# Nanobody substitutions at the surface of D-aminoacyl-tRNA deacylase

A loop lysine marks this site on D-aminoacyl-tRNA deacylase from Nautilia profundicola, offering a positive charge, an aliphatic stem and an accessible backbone. All structures and outcomes here are computational predictions, untested by experiment.

Target sequence: MKAVLQRVKHSSVSVEGKLINEINEGLNVLIGFEKDDNDEKLKKMAKKIVSLRIFGERFEKSVADIKGEILLIPNFTIPAITKKGTRPNFQNSMQPSTAKEFYDKMVKELNNYIPTKAGVFGAEMQVEITNNGPVTIILEV

Starting nanobody: QLQLVESGGGLVQAGGSMRLSCAASRNTADFPVGWHRQAPGKQRELVAKIYGDKTDYADSVKGRFTISRDNTKNTVYLQMNSLKVEDTAVYYCAAFDPKAFDLYWGQGTQVTVSS

Predicted starting complex, target first:
């Protein structure tokens, strides 16, 4: 399971020009599910996202400590294999129907901790990210 | 340790109102606190959350439910108006301590909306 975390002052997701969800200060999280993912990895990733200290002048605060929000965006291309050639390989990506179930579970798991808003699984989305820093971290479990 | 005790559940007629209370054994002003519900045969879902000055609601309850808190009583409330049969569930209070990374749950209170 791979996630790209971006620290934001504002982030939003739209589909066909209609605003679906937005957050103010917090994390924009692009999440990609892999074939070997399970519920244990899902809970571990959720804990990592909530606990990661990338806020404050010395990275001493988590998204929880700043009372921030999470925008969780499904992004199947993140697990892509790119080591050979110029065409991404998606053989390690979870199948769409199972990945939707994991996405819904991750939204629910994160909402046990921090206010978390969702994108639209399977839609063409426009994700606006005002990266604050920039600060970008790649998490893997 | 943090203990959470829900109260205020019961039987109510559709279109009616009800207020749930979640009493905490200590100060939760710095904790995210949420109401979740689980209908028969369904997965538990977030209904409303309060953290600092921010509130968030499930789409199915927006405009009908209001989460609030009284930090002097260590209590979080869920005001439920215009109740529907679909709101029938066990309602759970949850509080997250971000410093300890501990999630606390109440035992739940039954809400039954009759037609």
């Amino acid at each position: 399971m791979k996630a790209v975390l971006q620290r934001v002052k504002h982030s939003s997701v739209s589909v066909e020009g209609k605003l679906i969800n937005e957050i103010n200060e917090g994390l924009n999280v692009l999440i990609g599910f892999e074939k070997d993912d399970n519920d244990e990895k899902l809970k571990k990733m959720a804990k990592k996202i909530v606990s990661l200290r990338i806020f404050g002048e010395r990275f001493e605060k988590s998204v929880a400590d700043i009372k921030g929000e999470i925008l969780l965006i499904p992004n199947f291309t993140i697990p892509a294999i790119t080591k050979k050639g110029t065409r991404p390989n998606f053989q390690n990506s979870m199948q769409p129907s199972t990945a939707k179930e994991f996405y819904d579970k991750m939204v629910k798991e994160l909402n046990n901790y921090i206010p978390t808003k969702a994108g639209v699984f399977g839609a063409e989305m426009q994700v606006e990210i005002t990266n604050n820093g920039p600060v970008t971290i790649i998490l893997e479990v | 340790q943090l203990q959470l005790v829900e109260s205020g559940g019961g039987l109510v007629q559709a279109g009616g109102s009800m207020r749930l209370s979640c009493a905490a054994s200590r100060n939760t002003a710095d904790f995210p606190v949420g109401w979740h519900r689980q209908a028969p045969g369904k997965q538990r879902e977030l209904v409303a959350k309060i953290y600092g000055d921010k509130t968030d609601y499930a789409d199915s309850v927006k405009g009908r439910f209001t989460i609030s808190r009284d930090n002097t009583k260590n209590t979080v409330y869920l005001q439920m108006n215009s109740l529907k049969v679909e709101d029938t569930a066990v309602y759970y209070c949850a509080a997250f301590d971000p410093k300890a990374f501990d999630l606390y749950w109440g035992q739940g209170t039954q809400v039954t909306v009759s037609s």

Numbering is sequential along each chain and follows no antibody scheme. Initially, binder D30 forms a salt bridge with that lysine, K67, and binder K49, Y51 and K54 hydrogen-bond to the target backbone. In CDR3, F96, F101 and L103 gather around target Y113. Each design derives from the best so far, called the template.

## Design 1: P32F/P98E/F101T

Against the target, P32F/P98E/F101T makes for an essentially unchanged binder in the prediction. In CDR1, F32 reaches target A64, K67, I114 and P115, where proline only grazed the surface. In CDR3, E98 pairs with target K67 but approaches the like-charged D65, while T101 gives up the ring's contacts with target V50 and Y113. Gains and losses may cancel, and the template stays.

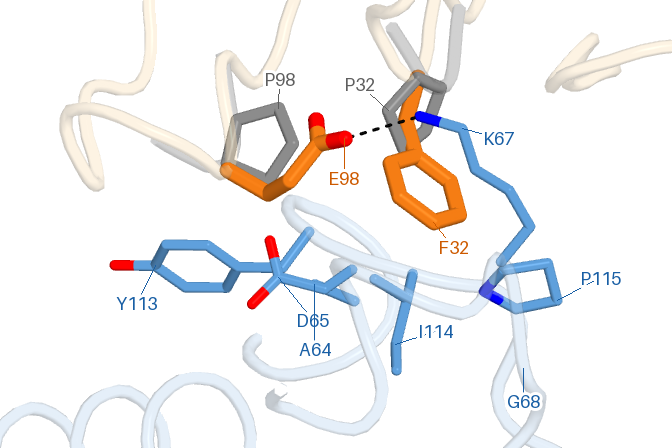
P32F and P98E near target A64, D65, K67 and I114, with old side chains gray, new ones orange and target residues blue. In every panel, a dashed line is a polar contact in that particular model; only those that persist from model to model count as bonds in the text.

## Design 2: A29E/D30E/K49Y/F96L

Of the template and the A29E/D30E/K49Y/F96L variant, the better predicted binder is the template, by far. The variant cannot be placed reliably. Binder A29 had no stable contact, so likelier causes are disturbance of the D30 salt bridge, the bond from K49 to target N111, or the fit of F96 against target V50 and Y113.

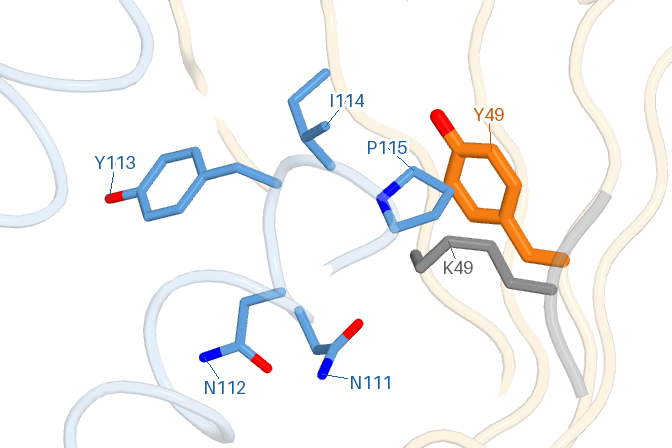
K49Y beside target residues N111 through P115.

## Design 3: Y51W/D53G/D56L/F101L

The net result of Y51W/D53G/D56L/F101L is slightly poorer predicted binding. In CDR2, W51 bonds to the backbone of target K67 as binder K54 lets go, L56 meets target P115 and K117, and position 53 remains unengaged. Binder L101 rests on target S51 instead of K47, V50 and Y113, a loss that may outweigh the additions.

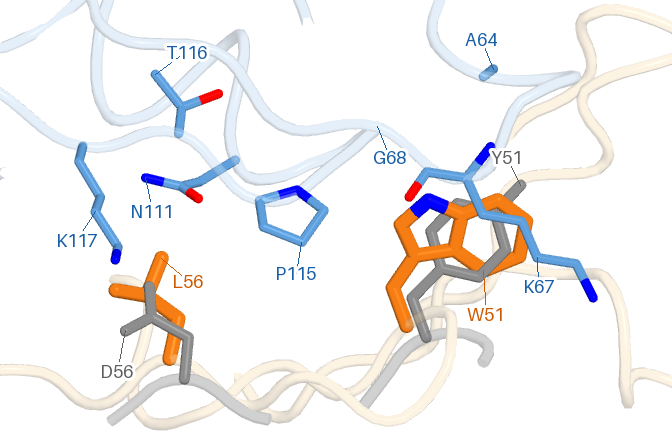
Y51W and D56L with target K67, P115 and K117.

## Design 4: K54R/D56Y/P98S

K54R/D56Y/P98S, compared with the template, is predicted to enhance affinity. Binder Y56 lies against target P115, whereas aspartate only brushed target K117. Binder R54 loses the backbone bond to target K67, and S98 loosens contact with target A64. An aromatic ring against proline is a plausible benefit, although no substitution is isolated. This design becomes the template.

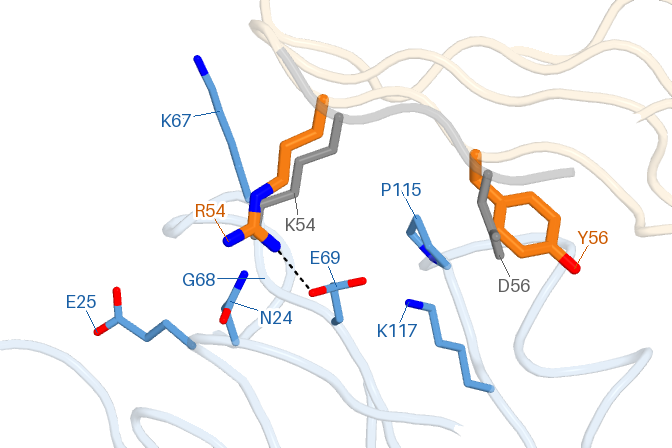
K54R and D56Y near target K67, E69, P115 and K117.

## Design 5: K49F/R54N/K99Y/L103Y

K49F/R54N/K99Y/L103Y makes for a far worse predicted binder, with no dependable binding mode. Binder R54 and K99 were marginal contacts. Probably more important, F49 cannot donate lysine's hydrogen bond to target N111, and Y103 adds bulk where leucine fitted against target N112 and Y113.

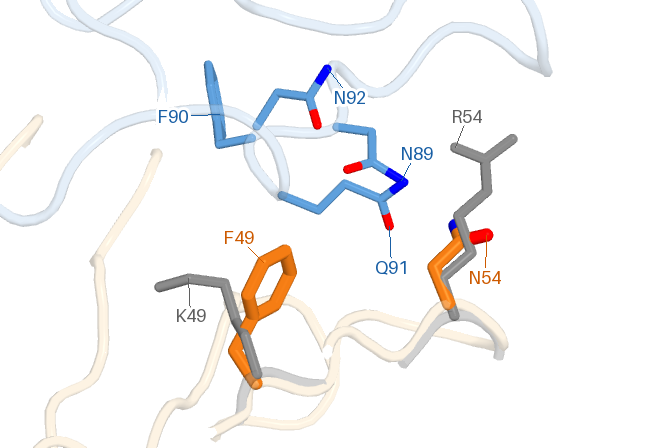
K49F and R54N with target N89 through N92, the old binder superimposed on the new pose.

## Design 6: P32F/Y51W

Between the template and the P32F/Y51W variant, the better modelled binder is the variant. Binder F32 spans target A64, K67, I114 and P115, a largely nonpolar surface that proline left uncovered. Binder W51 trades tyrosine's backbone bond with target A64 for one with K67 and also reaches P115. Both substitutions appeared earlier without a net gain, each alongside a replacement of binder F101. The pair is carried forward.

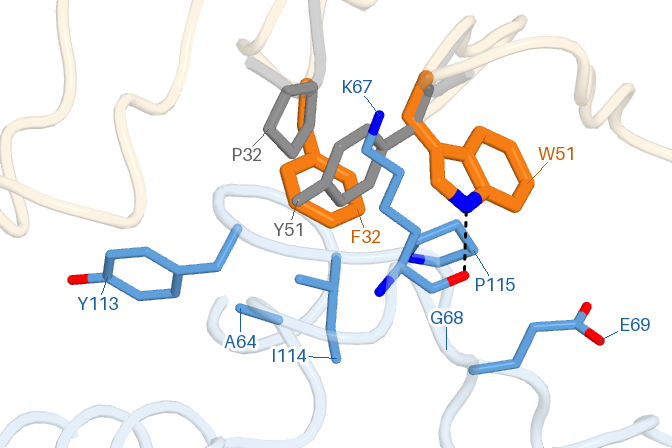
P32F and Y51W with target A64, K67, I114 and P115.

## Design 7: W51E/G52Q

The net result of W51E/G52Q is little change in predicted binding. Binder E51 forms a salt bridge with target K67, which may compensate for the lost indole contacts, and binder Y56 picks up target E69 and P115. Like glycine, Q52 makes no lasting contact. The template is retained.

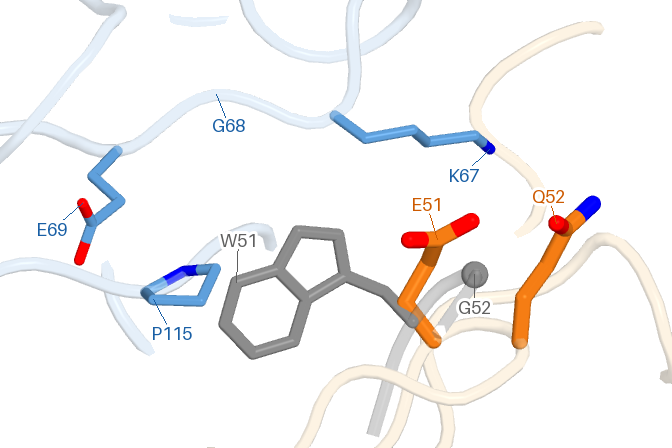
W51E and G52Q beside target K67, G68, E69 and P115.

## Design 8: F32I/F96V

F32I/F96V is predicted to reduce affinity relative to the template. Binder I32 only skims the surface that phenylalanine covered, and V96 keeps target Y113 but loses V50 and I114. The backbone bond from binder W51 also disappears. Hydrophobicity alone seems insufficient, since these smaller, branched side chains lack the reach of the rings.

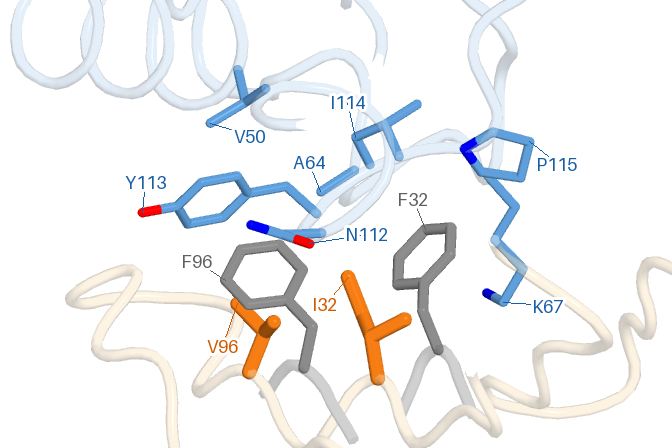
F32I and F96V facing target V50, A64, Y113 and I114.

## Design 9: W51L/S98Y

W51L/S98Y makes for a binder of about the same predicted strength. Binder L51 keeps contact with target K67 and P115, while binder Y56 takes over the bond to the K67 backbone, perhaps explaining the tolerance. Binder Y98 adds target D65 to the existing A64 contact. Neither substitution is kept.

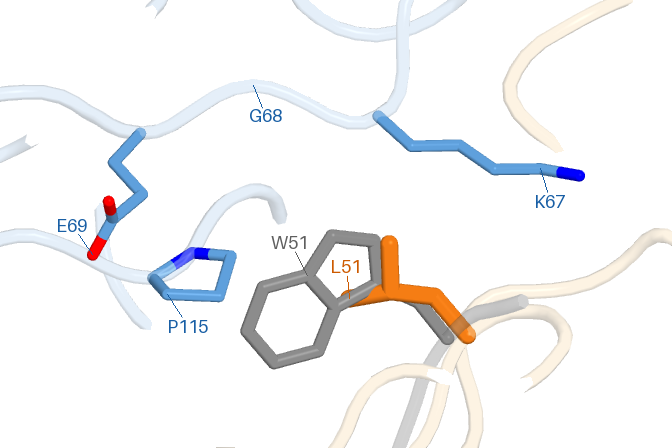
W51L near target K67, G68, E69 and P115.

## Design 10: F32L/W51L/G52Q/F96L

Of the template and the F32L/W51L/G52Q/F96L variant, the template is expected to bind far better. No trustworthy placement emerges for the variant. Because W51L and G52Q were each tolerated in other combinations, suspicion falls on removing both binder phenylalanines, which together covered the target from V50 across to I114 and P115.

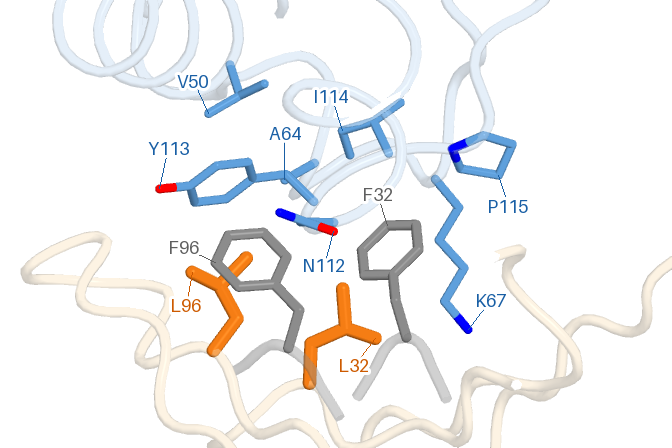
F32L and F96L with target V50, Y113, I114 and P115.

## Design 11: G52W/S98Y

The net result of G52W/S98Y is much poorer computed binding. Binder W52 gains contact with target K67, and Y98 again meets target A64 and D65. However, binder F32 leaves target A64, and binder K49 leaves target I114 and P115. As S98Y was tolerated before, the bulky indole may be unsettling its neighbors, though the contacts hardly explain so large a drop.

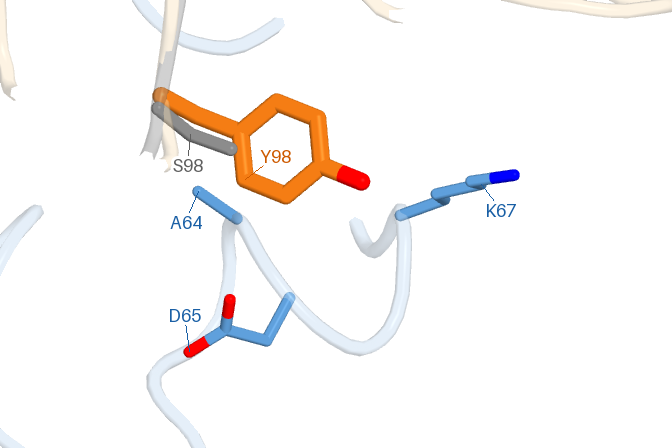
S98Y beside target A64, D65 and K67.

## Design 12: F32R/K49N/F96N

F32R/K49N/F96N is predicted to reduce affinity sharply, and its bound geometry is uncertain. All three original residues touched target I114. Charged or polar replacements for the rings probably suit that nonpolar patch poorly, R32 could repel target K67, and N49 may be too short to reach the backbone of target N111.

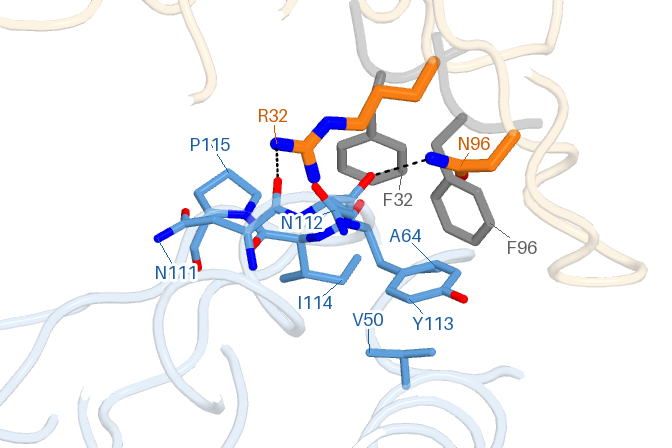
F32R and F96N with target V50, A64, Y113 and I114.

## Design 13: A29S/G52D/D53G/A100D

A29S/G52D/D53G/A100D makes for a slightly better predicted binder. Binder D52 now touches target K67, where its negative charge may help, although no salt bridge is seen. Binder positions 29, 53 and 100 make no persistent contact before or after, but indirect effects remain possible. All four substitutions enter the template.

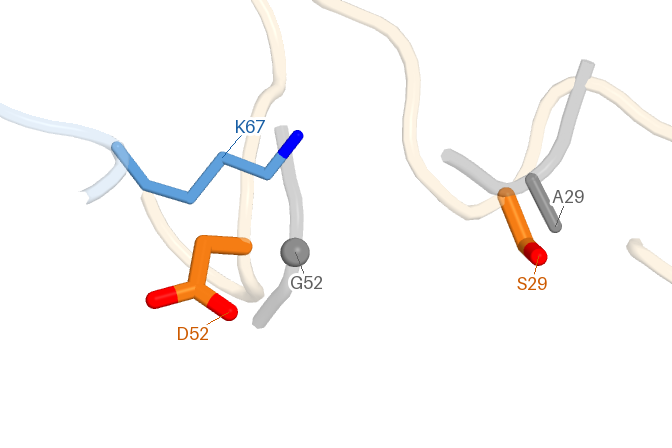
G52D and A29S shown with target K67.

## Design 14: D30W/K49Q/W51Y/S98R

Between the template and the D30W/K49Q/W51Y/S98R variant, the better predicted binder is the template. Binder W30 and Y51 lose the backbone bonds to target K67, and Q49 bonds to target Y113 instead of N111. Binder R98 gains a salt bridge with target D65 and a backbone bond to E60, but nears the target's positive R53. The nanobody shifts and its F32 leaves target K67, I114 and P115, probably outweighing those gains.

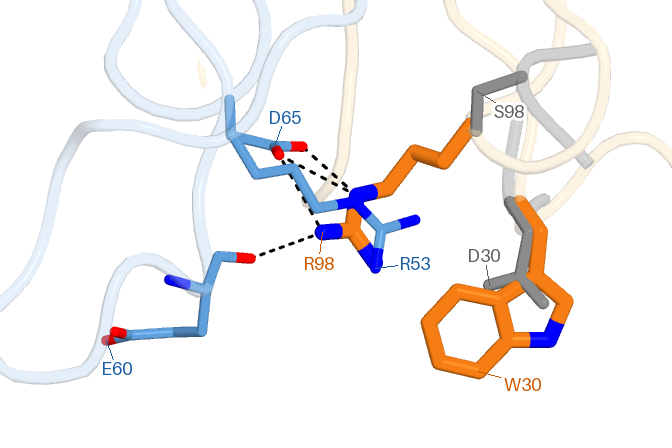
S98R and D30W with target R53, E60 and D65, the old binder superimposed on the new pose.

## Design 15: F32Y/W51Y

The net result of F32Y/W51Y is poorer predicted binding. Binder Y32 keeps the ring's contacts and adds a bond to the backbone of target G68, while Y51 bonds to target E69 instead of K67. Elsewhere, binder K49, F96 and F101 lose target I114, V50 and K47, respectively. The new hydrogen bonds may come at the expense of overall fit.

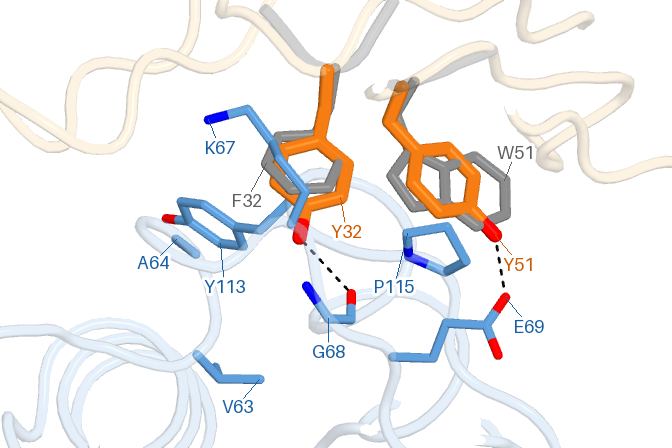
F32Y and W51Y near target K67, G68, E69 and P115.

## Design 16: F32Y/D52G

F32Y/D52G, compared with the template, is predicted to reduce affinity. Binder G52 loses contact with target K67, Y32 again bonds to target G68, and binder K49, F96 and F101 lose the same contacts as in design 15. This recurrence implicates the added hydroxyl, although F32Y is never tested alone.

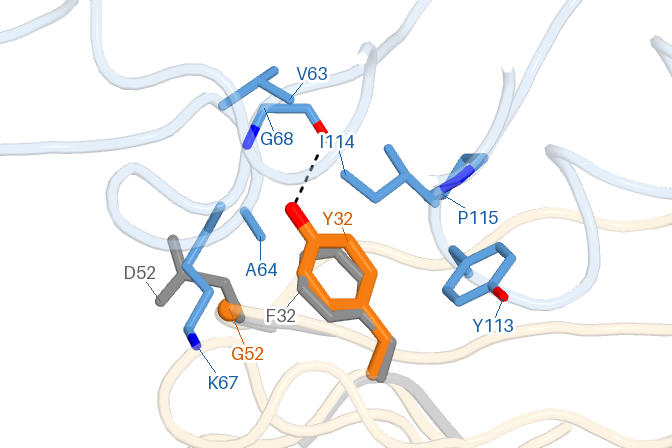
F32Y and D52G near target A64, K67, G68 and I114.

## The final design and what the target favors

The best overall is design 13, which combines K54R/D56Y/P98S, P32F/Y51W and A29S/G52D/D53G/A100D. It is predicted to bind far better than the starting nanobody, through a confidently modelled interface.

Final sequence: QLQLVESGGGLVQAGGSMRLSCAASRNTSDFFVGWHRQAPGKQRELVAKIWDGRTYYADSVKGRFTISRDNTKNTVYLQMNSLKVEDTAVYYCAAFDSKDFDLYWGQGTQVTVSS

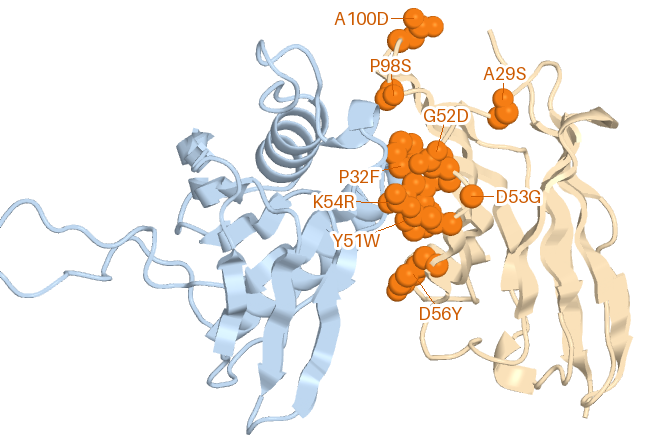
The final complex, with the target pale blue, the binder pale orange and side chains that differ from the start as orange spheres.

The predictions favor phenylalanines at binder positions 32, 96 and 101, covering target V50, A64, Y113, I114 and P115, with binder L103 alongside. They also favor keeping binder K49, which bonds to the backbone of target N111. Every design replacing it fares worse, though always with other substitutions present.

Around target K67 there is more latitude. The favored binder arrangement is D30, W51, D52 and Y56, but glutamate or leucine at 51 is tolerated in the combinations tried. The predictions argue against shrinking 32 and 96 together or making them polar, against tyrosine at 32, and probably against tryptophan at 52. An added hydrogen bond or salt bridge appears not to repay substantial disruption of the nonpolar contacts.